# Fitting a nanobody to an anti-anti-sigma factor

A tryptophan on one of the target's helices was the most distinctive residue of this binding site, set among nonpolar neighbours and bordered by arginines and acidic side chains. The target was an anti-anti-sigma regulatory factor from Actinomycetospora, and the binder was a nanobody.

Target sequence: MDGLTATVATLPSATVVRLAGGLRSRTATVLREAVEGALDGGSTTLVLDLTDVVAEDDLGLWVIPAVAGDAHARGVVFTVVAPKRALRSRLRRLGGRPFDITDVRPAGC

Starting nanobody: QVQLQESGGGLVQPGGSLRLSCAASGFTISSYSMYWVRQAPEKGLEWVSTIYPKRNPTYYKDSVKGRFTVSRDNAKNTLYLQMNSLKPEDAAQYYCARDRDEKYSGNPDVYRGQGTQVTVSS

Folding the sequences together gives this model.
């Protein structure tokens, strides 16, 4: 099945949610549920790693500002890792509450 | 055949309210993530709100949070956007949207209707 997969790693400095595959509206729930689970688990810093993600439509990308808002409401530091320049540019144009976007994982991740 | 039809737009004064409707056919609205997006003249599409399947969690663009409410009525197969405390910046053509199931084509594409116009006069 074509889709999106999520793996979660709890590290001393952060919980890392790594996605791989196609991100679109239909698969965005995989991302949303993984982040929701990490937030429910009490993480204070969350890294969303999109290194192996292909954004297949604009609707799917809007899950990211949605979950960033949820993380912010819980006081969780939220960072998106997007090594591909084109994806970073699209993410910066999404609007909503700003969130950190980097091309490499933060130190200690 | 997937079809979406928006209605309920109109002219309101700042601070007024409107409720937009999106009638869906050709699919079961509760099985899909559904979106409200808007477009002002000569601008790109702007995300407004999303409602996800199952427990119906809702998310909003920061500038509309607390003023707009998305919901759906599964019996009528209809999506709603209740818009309160409208501001001139909310004036736009509003669309409901769903993904097209089709994988990746180079130019992202969505199902949406013709839209409904919201005008906020000063």

All structures and binding effects described here came from computation, not measurement. Numbering is sequential along each chain and follows no antibody scheme, and residues belong to the nanobody unless marked as the target's.

In the starting model, framework residue W47 rested against that tryptophan, target W62, and against target P65 and A66. Y35 of CDR1 contacted target S25 and L59, while Y52 and Y59 of CDR2 met target R32. CDR3 reached target R24, R26, E56 and L59. Each step mutated the best design so far, the incumbent, and was judged against it.

## CDR1 and CDR2 against the helices

Step 1. When S33P was introduced, the complex was predicted to be tighter. S33 in CDR1 had only grazed target S25. Proline also brushed target R26 and T29, and Y59 gained a hydrogen bond to target E36. With such light contacts, proline may have helped mainly by restricting the backbone to a suitable shape. This design became the incumbent.

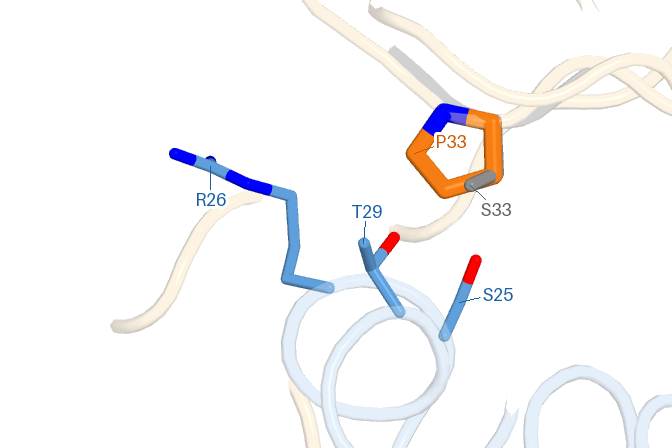
S33P is shown with the old side chain in gray, the new one in orange, and target S25, R26 and T29 in blue. Only one of the repeated predictions is pictured each time, with dashes for its possible hydrogen bonds; a bond that most other predictions lack is treated as absent in the text.

Step 2. For Y35F/Y52F, computed binding was lower. Both phenylalanines kept their nonpolar contacts, F35 with target L59 and W62 and F52 with target R32 and V63. However, F35 could not make the hydrogen bonds that Y35 had formed with target S25 and the backbone of target L59. That loss was a plausible cause, although neither mutation was tested alone. Both tyrosines stayed.

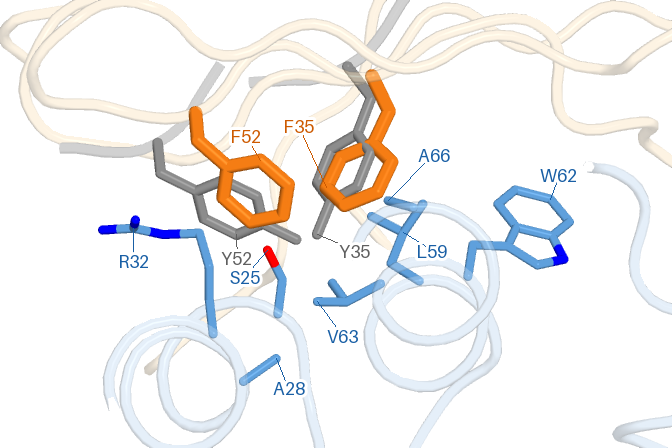
Y35F/Y52F is shown among target residues including S25, R32, L59, W62 and V63.

Step 3. Under Y52L/S105Q/V110S, predicted affinity moved sharply downward. Y52 had lain against target R32 and V63, and V110 against target L59, while S105 had no steady partner. The variant could not be placed reliably on the target and was discarded. Losing an aromatic ring and a nonpolar CDR3 side chain together may have removed too much contact surface.

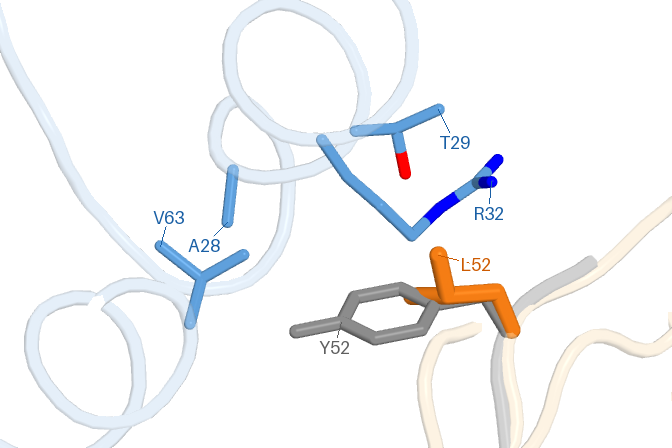
Y52L is shown near target A28, T29, R32 and V63, with the variant laid onto the earlier design's pose.

Step 4. With Y52H, modelled binding came out far weaker than for the incumbent. This mutation alone left the binding geometry uncertain. Histidine is smaller and more polar than tyrosine, so it probably made a poor partner for target V63 and the long side chain of target R32. Y52 was retained.

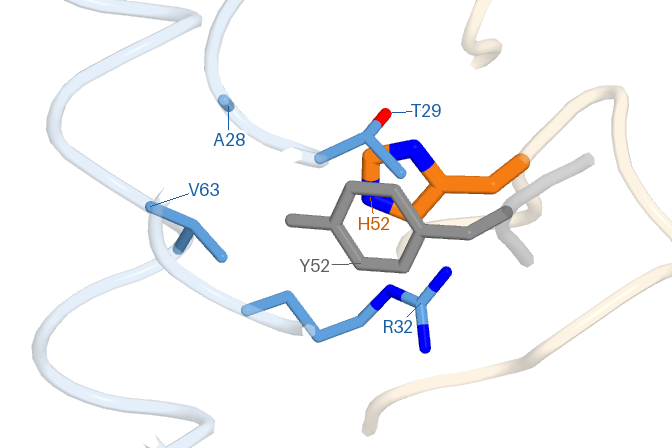
Y52H is shown with target A28, T29, R32 and V63.

## CDR3 near target L59, and the edge of CDR2

Step 5. When S105P/V110F was introduced, the modelled complex was tighter. Position 105 had no steady target contact before or after, whereas F110 took over valine's contact with target L59. A larger nonpolar side chain may have covered that leucine better, and proline may have stiffened CDR3, but this step could not separate the effects. Both were carried forward.

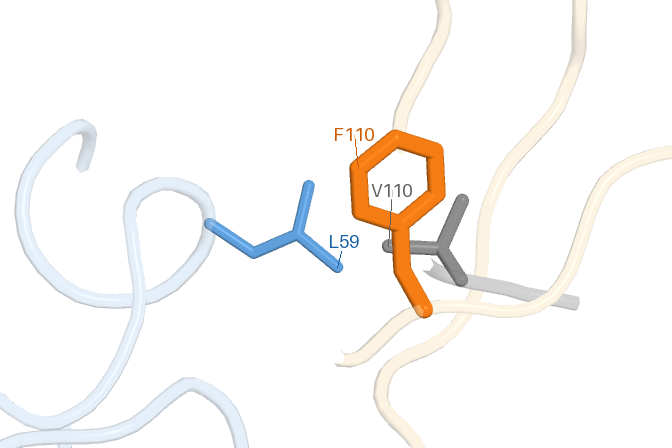
V110F is shown beside target L59.

Step 6. For P53D, predicted binding was about steady. Proline and aspartate each made only glancing contact with target T29, which suggested a peripheral position able to accept quite different chemistry. The incumbent was unchanged.

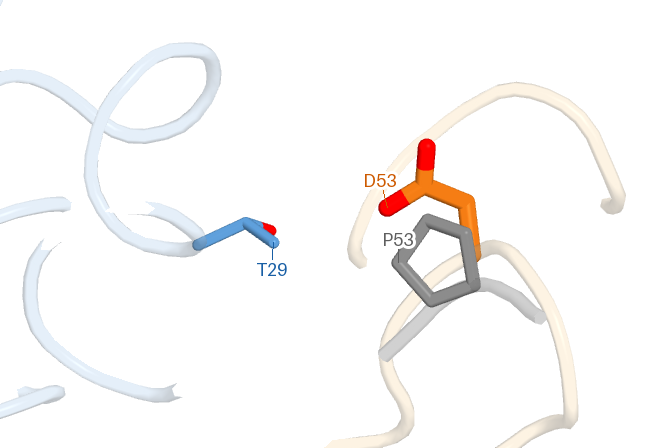
P53D is shown beside target T29.

Step 7. Under D109Y, computed affinity fell steeply. D109 had sat close to target D57, so removing its negative charge might have been expected to relieve repulsion. The tyrosine found no lasting partner, and the contacts did not explain so large a loss. D109 stayed, a reminder that neighbouring like charges do not always mark something to fix.

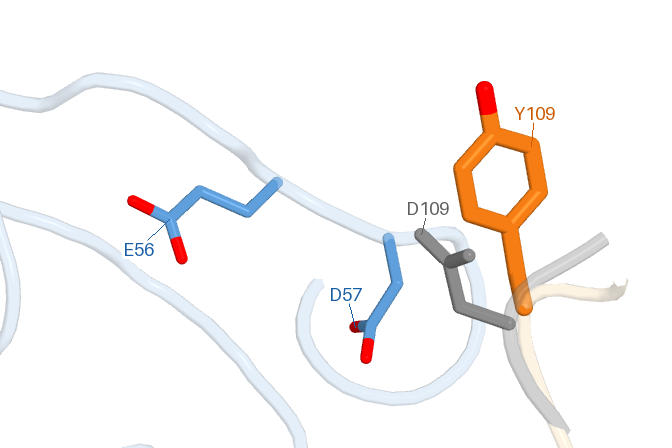
D109Y is shown with target E56 and D57.

Step 8. With P33S/R55G/R100K, predicted binding came out far weaker than for the incumbent. Beforehand, P33 had brushed target S25 and T29, R55 had no regular contact, and the backbone of R100 had hydrogen-bonded to target R24. The variant gave no dependable pose and was dropped. It undid the helpful proline and added a flexible glycine, so looser loops were one possible explanation.

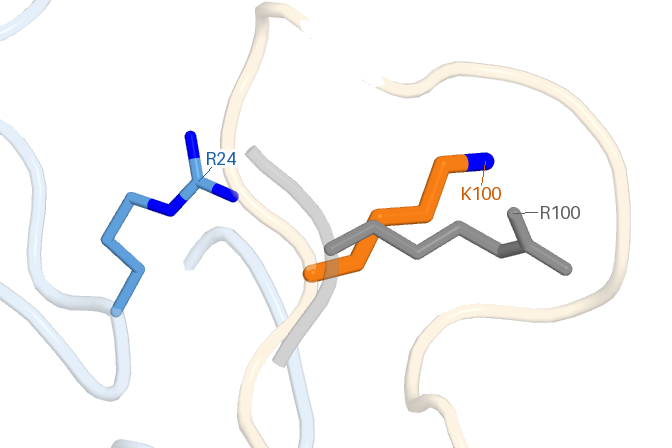
R100K is shown near target R24, with the variant laid onto the earlier design's pose.

Step 9. When R98L was introduced, the computed complex was much weaker. Both side chains merely skimmed target L59, so direct contacts offered no explanation. An arginine at the base of CDR3 often supports the loop's shape, and it may have done so here. R98 was kept.

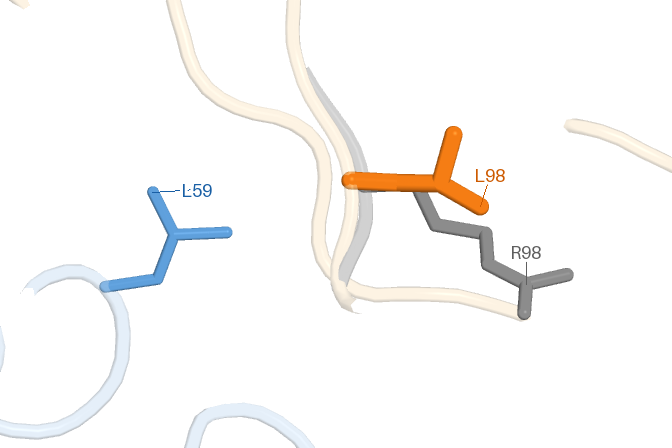
R98L is shown beside target L59.

## The loops around the rim of the site

Step 10. For P53D/R55E/R100K, modelled binding was higher. D53 still only grazed target T29, and position 55 remained without a steady partner. K100 lost the backbone hydrogen bond to target R24, and D99 lost a salt bridge to the same arginine, which K103 now approached despite its like charge. Meanwhile, Y104 gained a backbone-to-backbone hydrogen bond with target E56, and P105 settled against target V54.

CDR3 thus appeared to have shifted, and a more acidic CDR2 may have suited the neighbourhood of target R32. P53D alone had been neutral, and no single mutation could be credited. All three entered the incumbent.

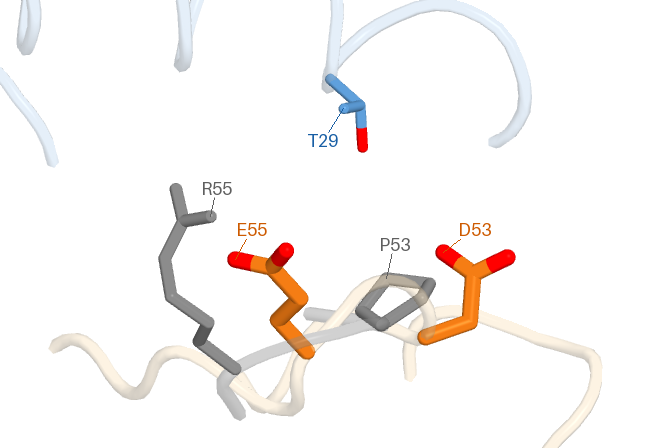
P53D/R55E is shown with target T29.

Step 11. Under P33S/E55G/K100R, predicted affinity moved downward. R100 recovered its backbone hydrogen bond to target R24, and G55, like E55, had no steady contact. However, S33 no longer reached target R26, Y32 also lost that arginine, and P57 parted from target R32. The result was consistent with proline organizing CDR1, although the other mutations could have contributed. The incumbent stood.

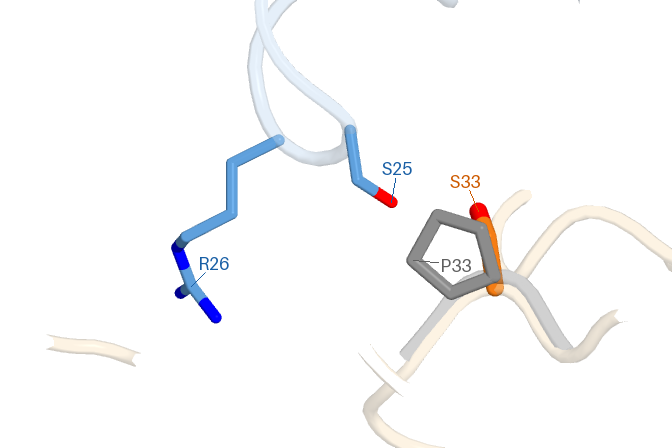
P33S is shown with target S25 and R26.

Step 12. With D101T/N107M/F110L, computed binding came out weaker than for the incumbent. Threonine gave up the salt bridge from D101 to target R26. Methionine lost both N107's contact with target D57 and its backbone hydrogen bond with target D58. L110 still met target L59, but the links from Y104 to target E56 and from P105 to target V54 disappeared. Any of these losses could have mattered, and the variant was set aside.

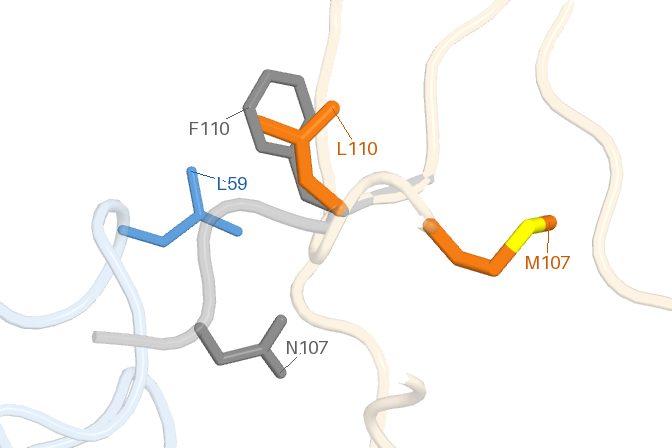
N107M/F110L is shown near target L59, with the old binder laid onto the new pose.

## Side chains facing target E36 and L59

Step 13. When Y59R was introduced, the predicted complex was far weaker. Y59 had stretched across target R32, E36, A66 and D70 and hydrogen-bonded to the glutamate. Arginine formed salt bridges with target E36 and D70 and still touched target A66, but it placed a positive charge beside target R32. P57 lost its contact with that arginine, and Y104 lost its backbone bond to target E56. The salt bridges apparently could not make up for the repulsion and the missing ring, and Y59 stayed.

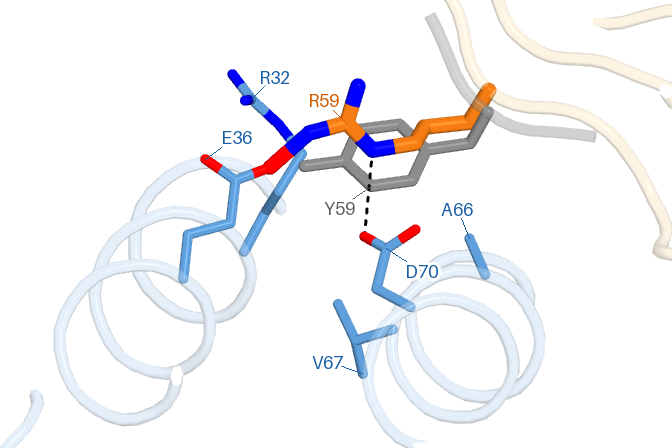
Y59R is shown with target R32, E36, A66, V67 and D70.

Step 14. For F110L, modelled binding was lower. Leucine still contacted target L59, and D99 now did so too, but Y104 and P105 lost the same links as in step 12. Tested alone, this mutation suggested that the larger aromatic side chain helped position the rest of CDR3. F110 was retained.

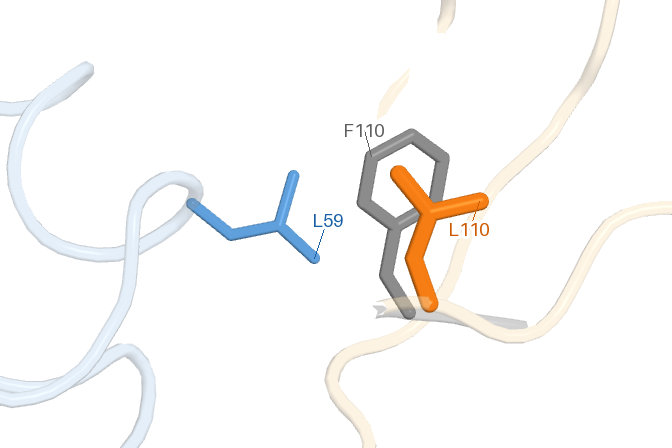
F110L is shown beside target L59.

Step 15. Under P33Q/Y59I, computed affinity dropped a long way. No trustworthy arrangement of the complex emerged, so the new contacts could not be read. The pair removed both the proline near target S25 and R26 and the tyrosine that bonded to target E36. Earlier steps made either loss a plausible cause, and neither mutation was kept.

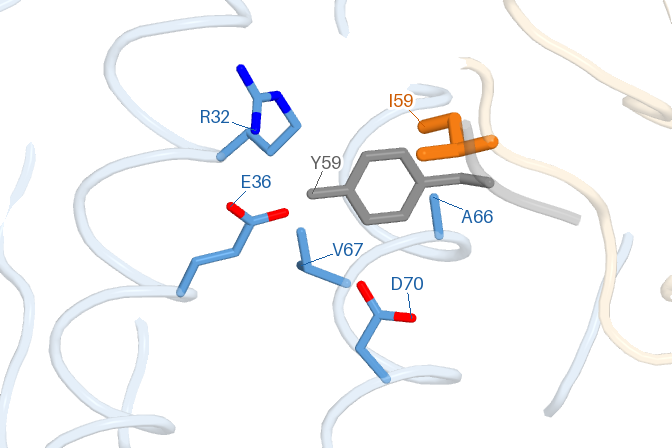
Y59I is shown with target R32, E36, A66, V67 and D70.

## From the acidic stretch to target W62

Step 16. With E102K, predicted binding came out stronger than for the incumbent. E102 had lightly touched target E56, and lysine brushed both that residue and target R24 without forming a salt bridge. Reversing the charge probably suited the acidic run of target E56, D57 and D58. Elsewhere, P105 left target V54, while D109 settled against target D57 and hydrogen-bonded to the backbone of target D58, despite their like charges. E102K was carried forward.

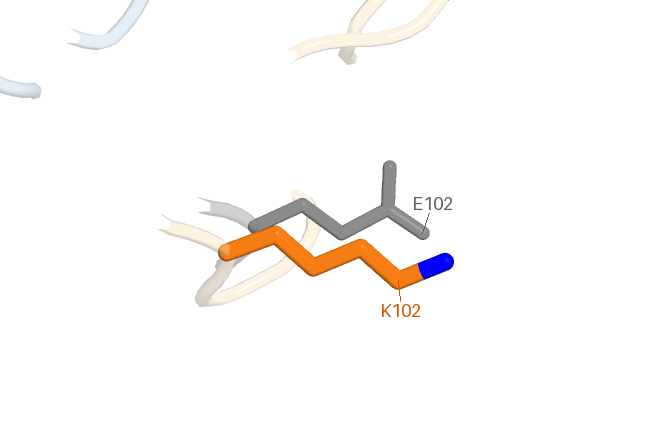
E102K is shown alone, with no target residue close enough to be drawn.

Step 17. When Y35E/Y52F/P105A was introduced, the modelled complex was much weaker. Y35 had hydrogen-bonded to target S25 and leaned on target L59 and W62, Y52 had met target R32, and P105 had skimmed target E56. The variant had no reliable placement and was rejected. A charged glutamate in the largely nonpolar surroundings of position 35 was a likely cost, though it was not isolated.

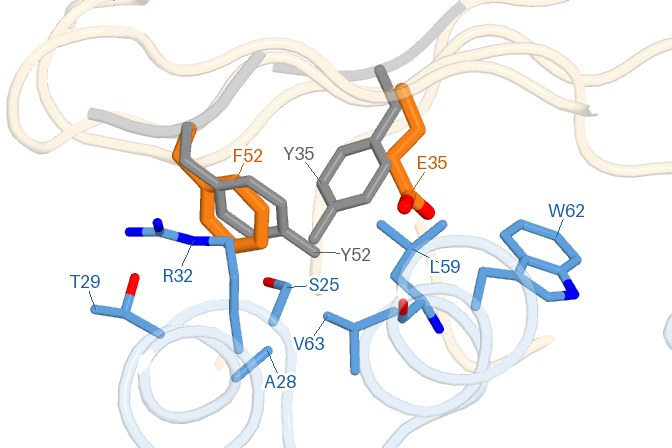
Y35E/Y52F is shown among target residues including S25, R32, L59, W62 and V63.

Step 18. For P108F, computed binding was essentially steady. Proline had made no lasting contact, whereas phenylalanine lay against target D58 and W62 and hydrogen-bonded to the aspartate through its backbone. K103 gained a salt bridge with target E56, and Y104 met target V54 and E56, but D109 lost its contacts with target D57 and D58. Gains and losses may have cancelled, and the incumbent remained.

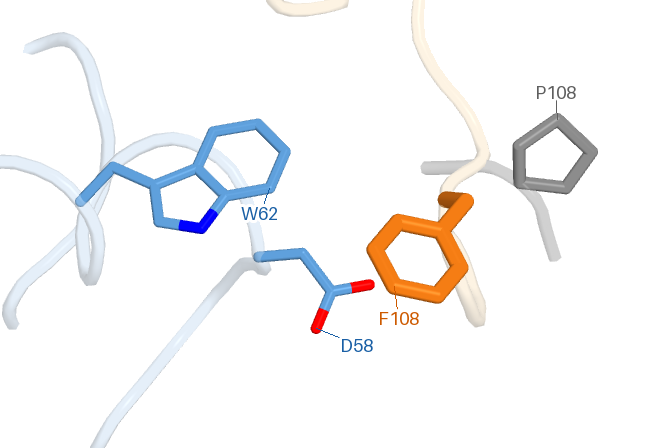
P108F is shown with target D58 and W62.

## The whole interface

The best design carried S33P/P53D/R55E/R100K/E102K/S105P/V110F. It was predicted to bind far better than the starting nanobody, and its interface was modelled with confidence.

Final nanobody: QVQLQESGGGLVQPGGSLRLSCAASGFTISSYPMYWVRQAPEKGLEWVSTIYDKENPTYYKDSVKGRFTVSRDNAKNTLYLQMNSLKPEDAAQYYCARDKDKKYPGNPDFYRGQGTQVTVSS

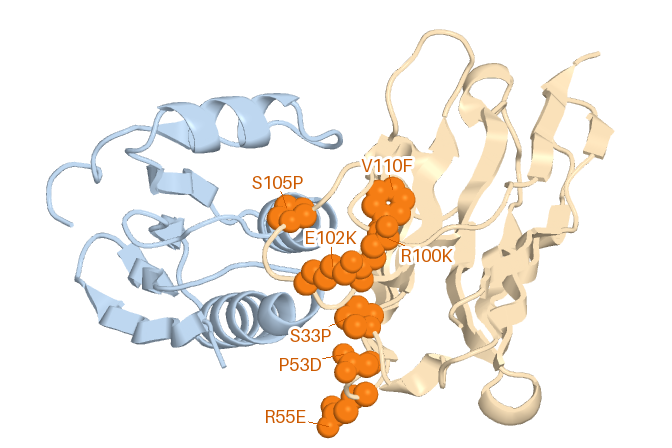
The final complex is shown with the target in pale blue, the binder in pale orange, and side chains that differ from the start as orange spheres.

The predictions favored aromatic side chains against the target's helices: Y35 at target S25, L59 and W62, Y52 at target R32, Y59 across target R32, E36, A66 and D70, and F110 on target L59. The framework added contacts that were never varied, with V37 and W47 against target W62 and D62 in a salt bridge with target R97.

Around that core, the predictions favored proline at position 33, lysine over glutamate at 102, and keeping R98 and D109, whose importance was not evident from their contacts. D53, E55, K100 and P105 were supported only in combinations, while positions 53 and 108 each tolerated a very different side chain.

The changes to avoid, by these predictions, were those that traded the core aromatics for smaller or charged residues, even when new salt bridges resulted. This target was best matched by a binder that kept those rings and their hydrogen bonds, with loop shape and charge adjusted around them.